The target is an antibiotic biosynthesis monooxygenase family protein from Nocardia.

Target sequence: MTTCRATLTMTVARRDATRLLAGLRPVFALAARSPGFIRQCITRAVSTDPDTRTYIVTSDWADADSFHAFERSRAQDAATAALRTVRTGSDMRLSTVNIPTTREVIV

Starting binder sequence: MSDLEDFVYSKEIEVPGPPSKDGVFTEEQLEKIGEKVIKAYDLVAPLLLDDDDDKVEYRVFLDKKPDGNSFSLRIESVKN

Structure prediction before any mutation:
């Protein structure tokens, strides 16, 4: 089993952070109900620039196909378009994560 | 001394899901799951917008529970 991890890093002007989070709400709801969703974390990173906020969204999926089905959905397309009007930068990375097996060995 | 112990804040919110029949959800059930997730994030959104201290990192986790139908939402903060 190879877990797919998607990491989306976004920057936004501080005054626009409310609009960014509002745009993320439907994306988070869609992800949570999507097949293969495992978990998600949104991090507001420490900022050295008082006018900019950085948000990092990490999500784990059962496989890459599950993530791509979510990513290509019509609801995700609409939400992404809205986010582009608000965020000043974005970067998406996909990686694979091996599930640790140590907990399962001795039960 | 005691103030150093405030670097991490953790709070957990239960997000119960609808009953599942063989892990299959109707469209109406999927809509309800989405609504509950949105409501849970709305409760923690003010922390993600907090202007008081840019040196505090906030993390909000949403984990699907083993039953496949419900979630937990957990907030952590770390002061650097």
């Amino acid at each position: 089993m190879t877990t797919c991890r998607a990491t989306l890093t976004m920057t936004v002007a501080r005054r626009d952070a409310t609009r960014l989070l509002a745009g993320l709400r439907p994306v988070f709801a869609l992800a949570a109900r999507s097949p293969g969703f495992i978990r998600q974390c949104i991090t507001r990173a420490v900022s050295t620039d008082p006018d900019t906020r950085t948000y990092i969204v990490t999500s784990d999926w059962a496989d890459a196909d599950s993530f791509h089905a979510f990513e290509r959905s019509r609801a995700q397309d609409a939400a992404t378009a809205a986010l582009r009007t608000v965020r000043t930068g974005s970067d998406m990375r996909l990686s694979t994560v091996n599930i640790p097996t140590t907990r399962e060995v001795i039960v | 001394m005691s103030d150093l112990e405030d670097f991490v804040y953790s709070k957990e919110i239960e997000v119960p899901g609808p009953p599942s029949k063989d892990g299959v959800f109707t469209e109406e059930q999927l809509e309800k799951i989405g609504e509950k997730v949105i409501k849970a994030y709305d409760l923690v959104a003010p922390l993600l917008l907090d202007d008081d201290d840019d040196k505090v990192e906030y993390r909000v986790f949403l984990d699907k529970k083993p039953d496949g139908n419900s979630f937990s939402l957990r907030i952590e903060s770390v002061k650097n």

All structures and binding effects here are model predictions, and experiments might show something different.

## Trial 1

E31D/L48I/E57Q/D63P ranks far worse than the starting design, which remains the reference, the best design so far. Binder D31 gains a salt bridge to target R33, but I48 loses leucine's contact with target I42, and P63 gives up the salt bridge to target R39. The whole binder shifts, perhaps partly because proline suits a strand poorly.

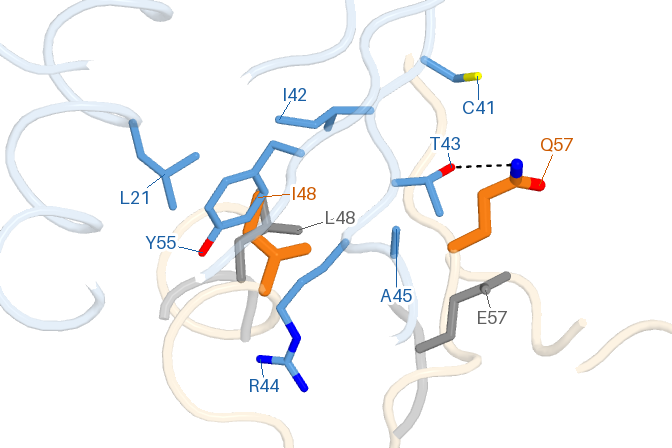
L48I/E57Q near target L21, I42 and T43, with old side chains gray, new ones orange and target residues blue. Dashes in these pictures mark polar contacts in a single prediction; the text goes by what most predictions agree on, which may be fewer bonds.

## Trial 2

G34A/D42E/D51E is predicted to be neutral, so the reference stays. In the binder's helix, A34 only grazes the target, and E42 touches target R25 without aspartate's salt bridge. Loop residue E51 loses the bridges to target R14 and R53. These exposed charge pairs may contribute little.

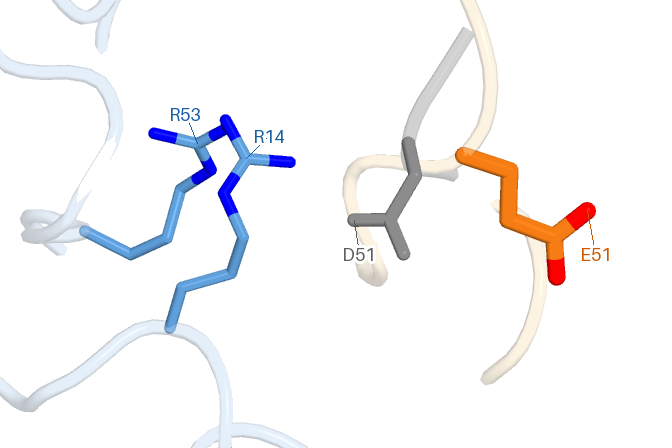
D51E with target R14 and R53.

## Trial 3

Predicted affinity decreases with I38E/Y41I/L47F/K64R, and the edits are dropped. Binder E38 adds a salt bridge to target R25, and R64 reaches target F37, while F47 stays peripheral. I41 still meets target F28 but cannot make tyrosine's hydrogen bond to target Q40. Contacts with target A32 and I42 also fade, suggesting a looser hydrophobic fit.

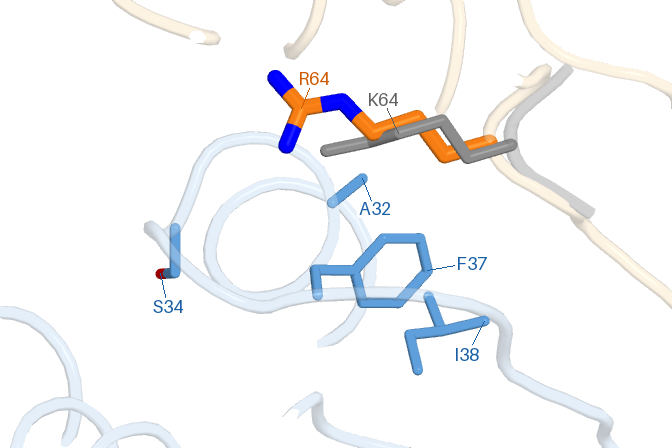
K64R beside target F37 and I38.

## Trial 4

M1S/G34D/V37L/Y41F ranks better and becomes the reference. Binder F41 gives up the hydrogen bond to target Q40 and nestles among target L21, L24, R25, F28 and I42, a largely nonpolar pocket that plausibly prefers a ring without a hydroxyl. Binder D34 forms a salt bridge with target R33, replacing one from binder E27. L37 covers the same target alanines as valine did, and S1 makes no lasting contact. The gain cannot be assigned to one edit.

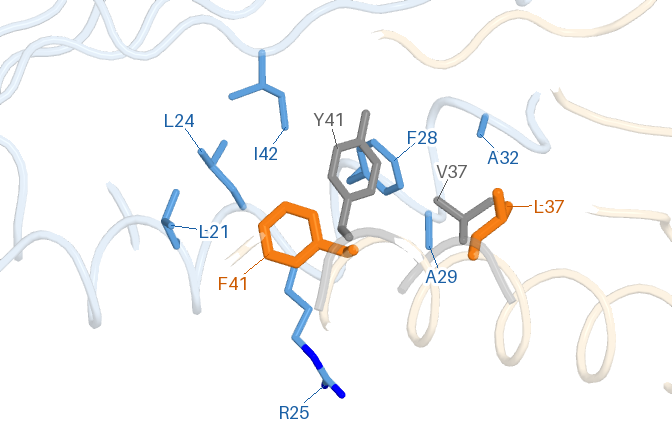
Y41F/V37L among target L21, L24, F28, A29 and A32.

## Trial 5

D34Y/V56T/L62D is predicted to be strongly deleterious and is discarded. Binder Y34 trades the salt bridge to target R33 for contact with target P26, A29 and L30, while T56 makes a backbone hydrogen bond to target R44. D62 hydrogen-bonds to target Q40 but puts a charge against target F28, where leucine lay. Shielding a carboxylate from water there is probably costly.

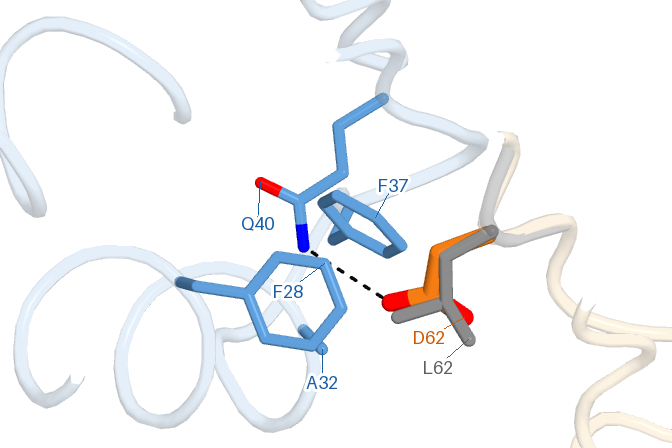
L62D next to target F28 and Q40.

## Trial 6

F41L/D54Q/E57D ranks worse, leaving the reference in place. The smaller binder L41 keeps target R25 and F28 but no longer reaches L21, L24 or I42, so the pocket appears underfilled. Binder Q54 loses the salt bridges to target R14 and R53, and the shorter D57 loses touch with target T43.

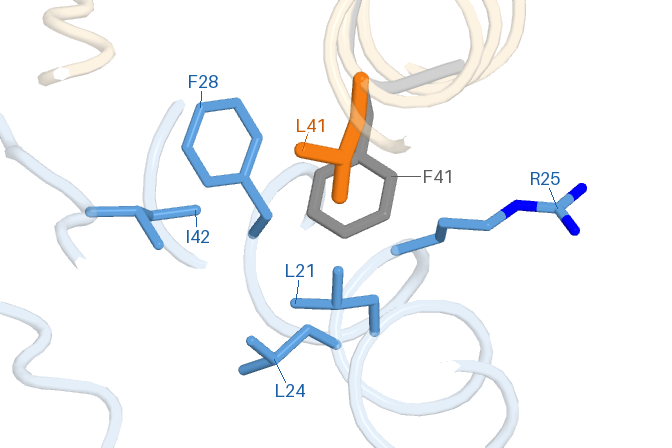
F41L with target L21, L24, R25, F28 and I42.

## Trial 7

With F41W/L47S/V60R/L62A, predicted affinity decreases sharply, and none of the edits is kept. The binder cannot be placed reliably, so its new contacts are unknown. Tryptophan may overfill the pocket that held F41, R60 brings a long charged side chain to the strand beside target I42, and A62 offers less to cover target F28.

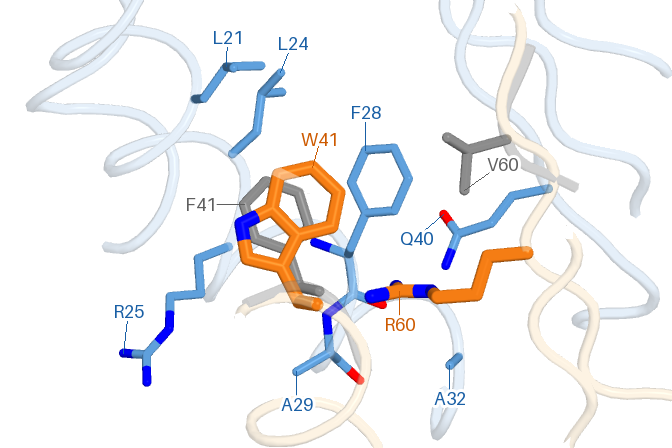
F41W/V60R with target L21, F28 and Q40.

## Trial 8

A45G/L48V/L49Q is predicted to be harmful and is set aside. At the end of the binder's helix, V48 holds target L21 but falls short of I42. Q49 hydrogen-bonds to target T18 yet loses A17, putting a polar group where leucine covered a mostly nonpolar patch. G45 hardly meets the target, though glycine may destabilize the helix.

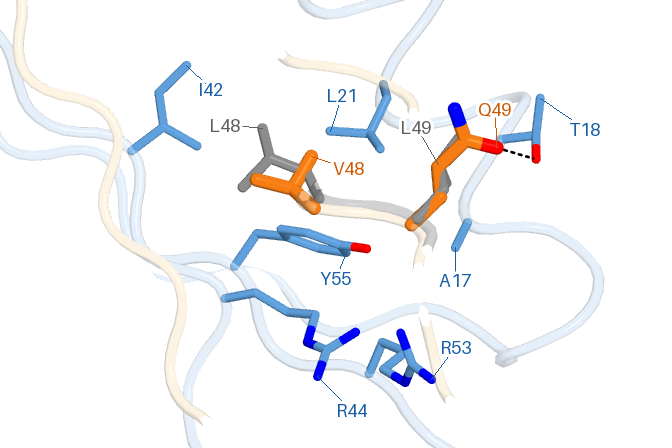
L49Q/L48V near target A17, T18, L21 and I42.

## Trial 9

D34I/D54T/F61W/D63E ranks worse, and the reference stands. Binder W61 extends from target C41 to R39, and E63 preserves the salt bridge to R39. However, I34 cannot pair its side chain with the charge of target R33, and T54 exchanges bridges to target R14 and R53 for contact with S47. Removing both acids from this arginine-rich surface may outweigh the added packing.

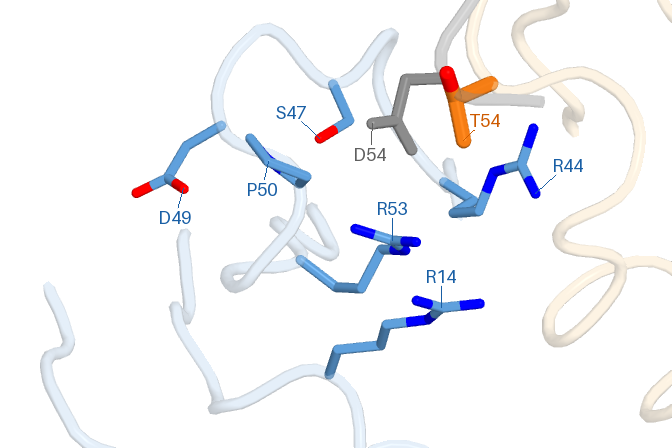
D54T near target R14, S47 and R53.

## Trial 10

Predicted affinity increases greatly with F25Y/L30N/D50G, which becomes the reference. Binder Y25 and N30 both settle against target R33, which their predecessors scarcely reached. At the helix's other end, the backbones of binder G50 and L49 gain hydrogen bonds to target R53, while D52 and D54 form salt bridges with target R44. Either a closer fit around R33 or a rearranged acidic loop could explain the gain.

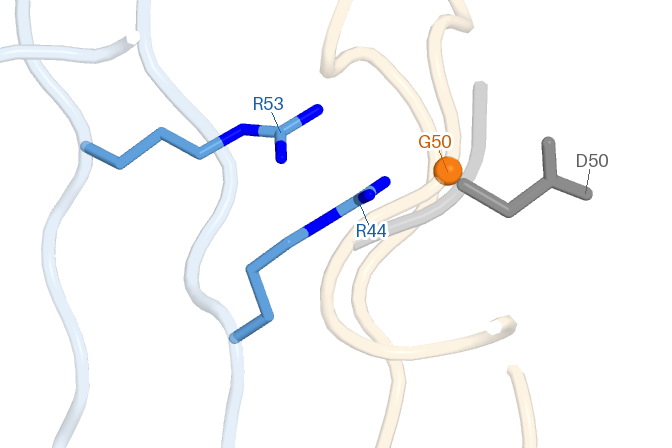
D50G beside target R44 and R53.

## Trial 11

V24R/A45V/D51E is predicted to be harmless but brings no gain, so it is not adopted. Binder R24 rests against target P35, and V45 only brushes target L21, as alanine did. E51 swaps its salt bridge with target R14 for a backbone hydrogen bond, again suggesting that this charge pair is dispensable.

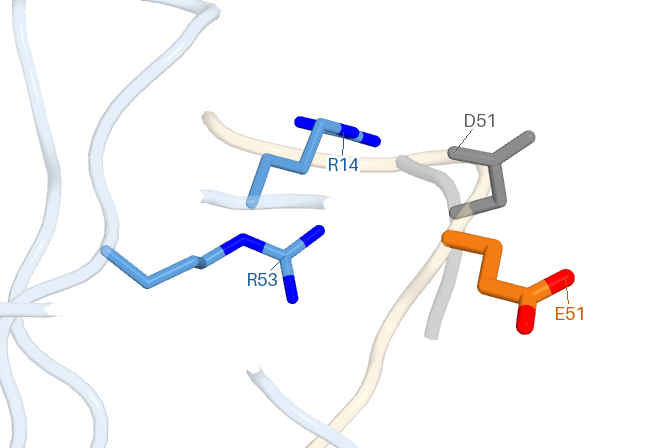
D51E near target R14 and R53.

## Trial 12

I38V/L48F/L62Y is predicted to be deleterious, and the reference is retained. Binder F48 spreads onto target R44 and Y55, and Y62 adds side-chain contact with target Q40. The shorter V38 loses target A29, however, and binder D54 loses its bridges to target R14 and R44. The ring at position 48 may displace the neighboring loop, so broader contact need not mean a better fit.

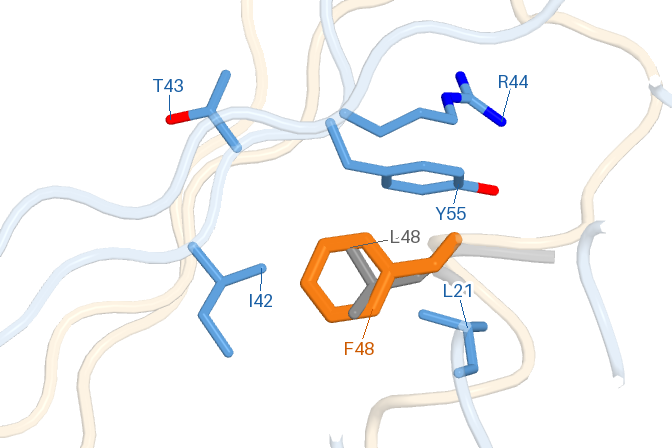
L48F among target L21, I42, R44 and Y55.

## Trial 13

L47S/E57N/K64A/F71L ranks far worse and is not carried forward. Binder N57 loses target T43, and L71 withdraws from target A32. A64 keeps its backbone pairing with target I38 and adds a backbone hydrogen bond to target R103, while S47 remains marginal. These changes hardly explain so large a drop; losing hydrophobic bulk at 47 and 71 might also weaken the binder's fold.

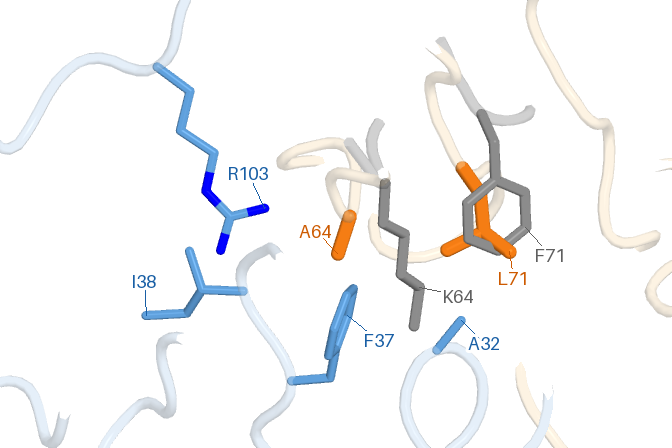
K64A/F71L near target A32, F37, I38 and R103.

## Trial 14

Predicted affinity is essentially unchanged by G50D/D51E/K55D, so the reference stays. Binder D50 makes the same backbone hydrogen bonds to target R44 and R53 as glycine, and D55, like lysine, only skims target V46. Salt bridges from binder positions 51, 52 and 54 disappear without apparent cost. Since restoring D50 is tolerated, the gain in trial 10 more likely came from Y25, N30 or both.

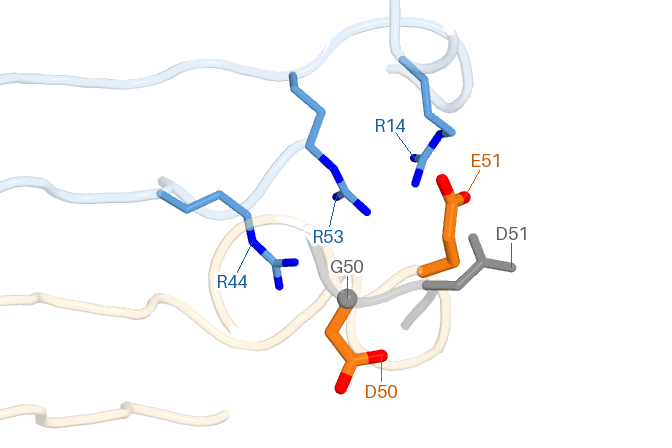
G50D/D51E with target R14, R44 and R53.

## Trial 15

D42S/E57W/R59V/D63W is predicted to be neutral and is not retained. Binder S42 replaces the salt bridge to target R25 with a hydrogen bond, and W63 lies against target R39 without pairing charges. W57 moves from target T43 to R44, while V59 stays on T43. These strand positions seem tolerant, perhaps because the pairing relies on backbone hydrogen bonds.

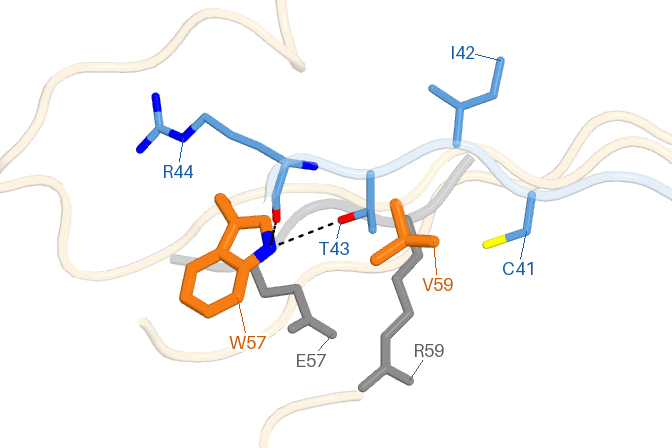
E57W/R59V near target T43 and R44, with the old binder overlaid on the new pose.

## Trial 16

Y25Q/I33E/L37M/N80W is predicted to be very harmful and is rejected. Binder M37 extends its contacts to target F28 and A32, and W80 meets target V46. But Q25 loses target R33, and E33 scarcely reaches that arginine despite its opposite charge. R33 seems to favor the close packing that tyrosine and isoleucine supplied, although no edit is tested alone.

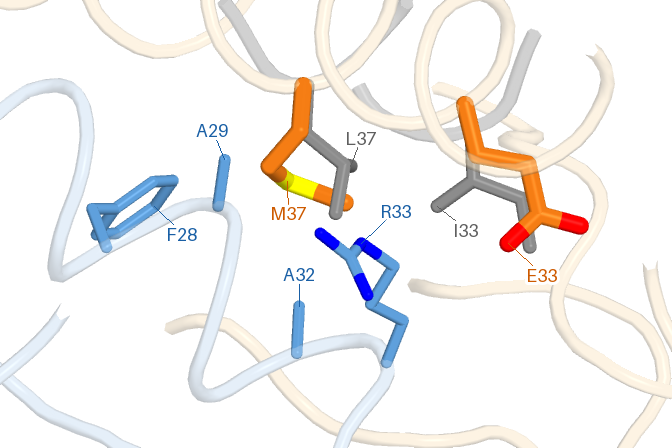
L37M/I33E near target F28, A29, A32 and R33.

## What the target wants

The best design comes from trial 10 and ranks far better than the start, with a confidently predicted interface. It carries M1S/F25Y/L30N/G34D/V37L/Y41F/D50G.

Final binder sequence: SSDLEDFVYSKEIEVPGPPSKDGVYTEEQNEKIDEKLIKAFDLVAPLLLGDDDDKVEYRVFLDKKPDGNSFSLRIESVKN

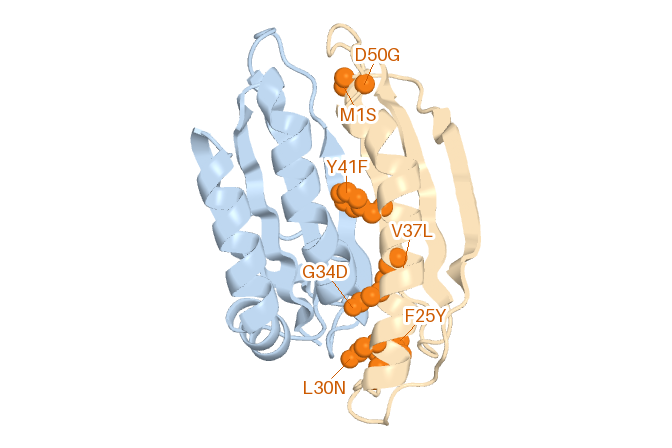
The final complex, with the target pale blue, the binder pale orange and side chains that differ from the start as orange spheres.

The predictions favor a binder helix with closely fitted hydrophobic side chains: F41 in the pocket around target L21, L24, F28 and I42, leucines at 48 and 49 over target L21, and L37 and I38 against target A29. Around target R33, they favor packing from binder Y25, N30 and I33, together with the charge of D34.

Alongside the helix, binder residues 58, 60, 62 and 64 pair their backbones with the target strand from R44 to I38, while binder L62 covers target F28 and F71 meets target A32. An acidic binder loop faces target R14, R44 and R53. Its individual salt bridges appear interchangeable, though both trials that remove D54 rank worse.

Because edits come in groups, the warnings are inferences. The predictions argue against changing the size of F41, replacing L48 or L62, putting proline in the pairing strand, and trading hydrophobic packing for polar groups. Binder positions 42, 51, 57, 59 and 63 accept some substitutions, but without a predicted gain.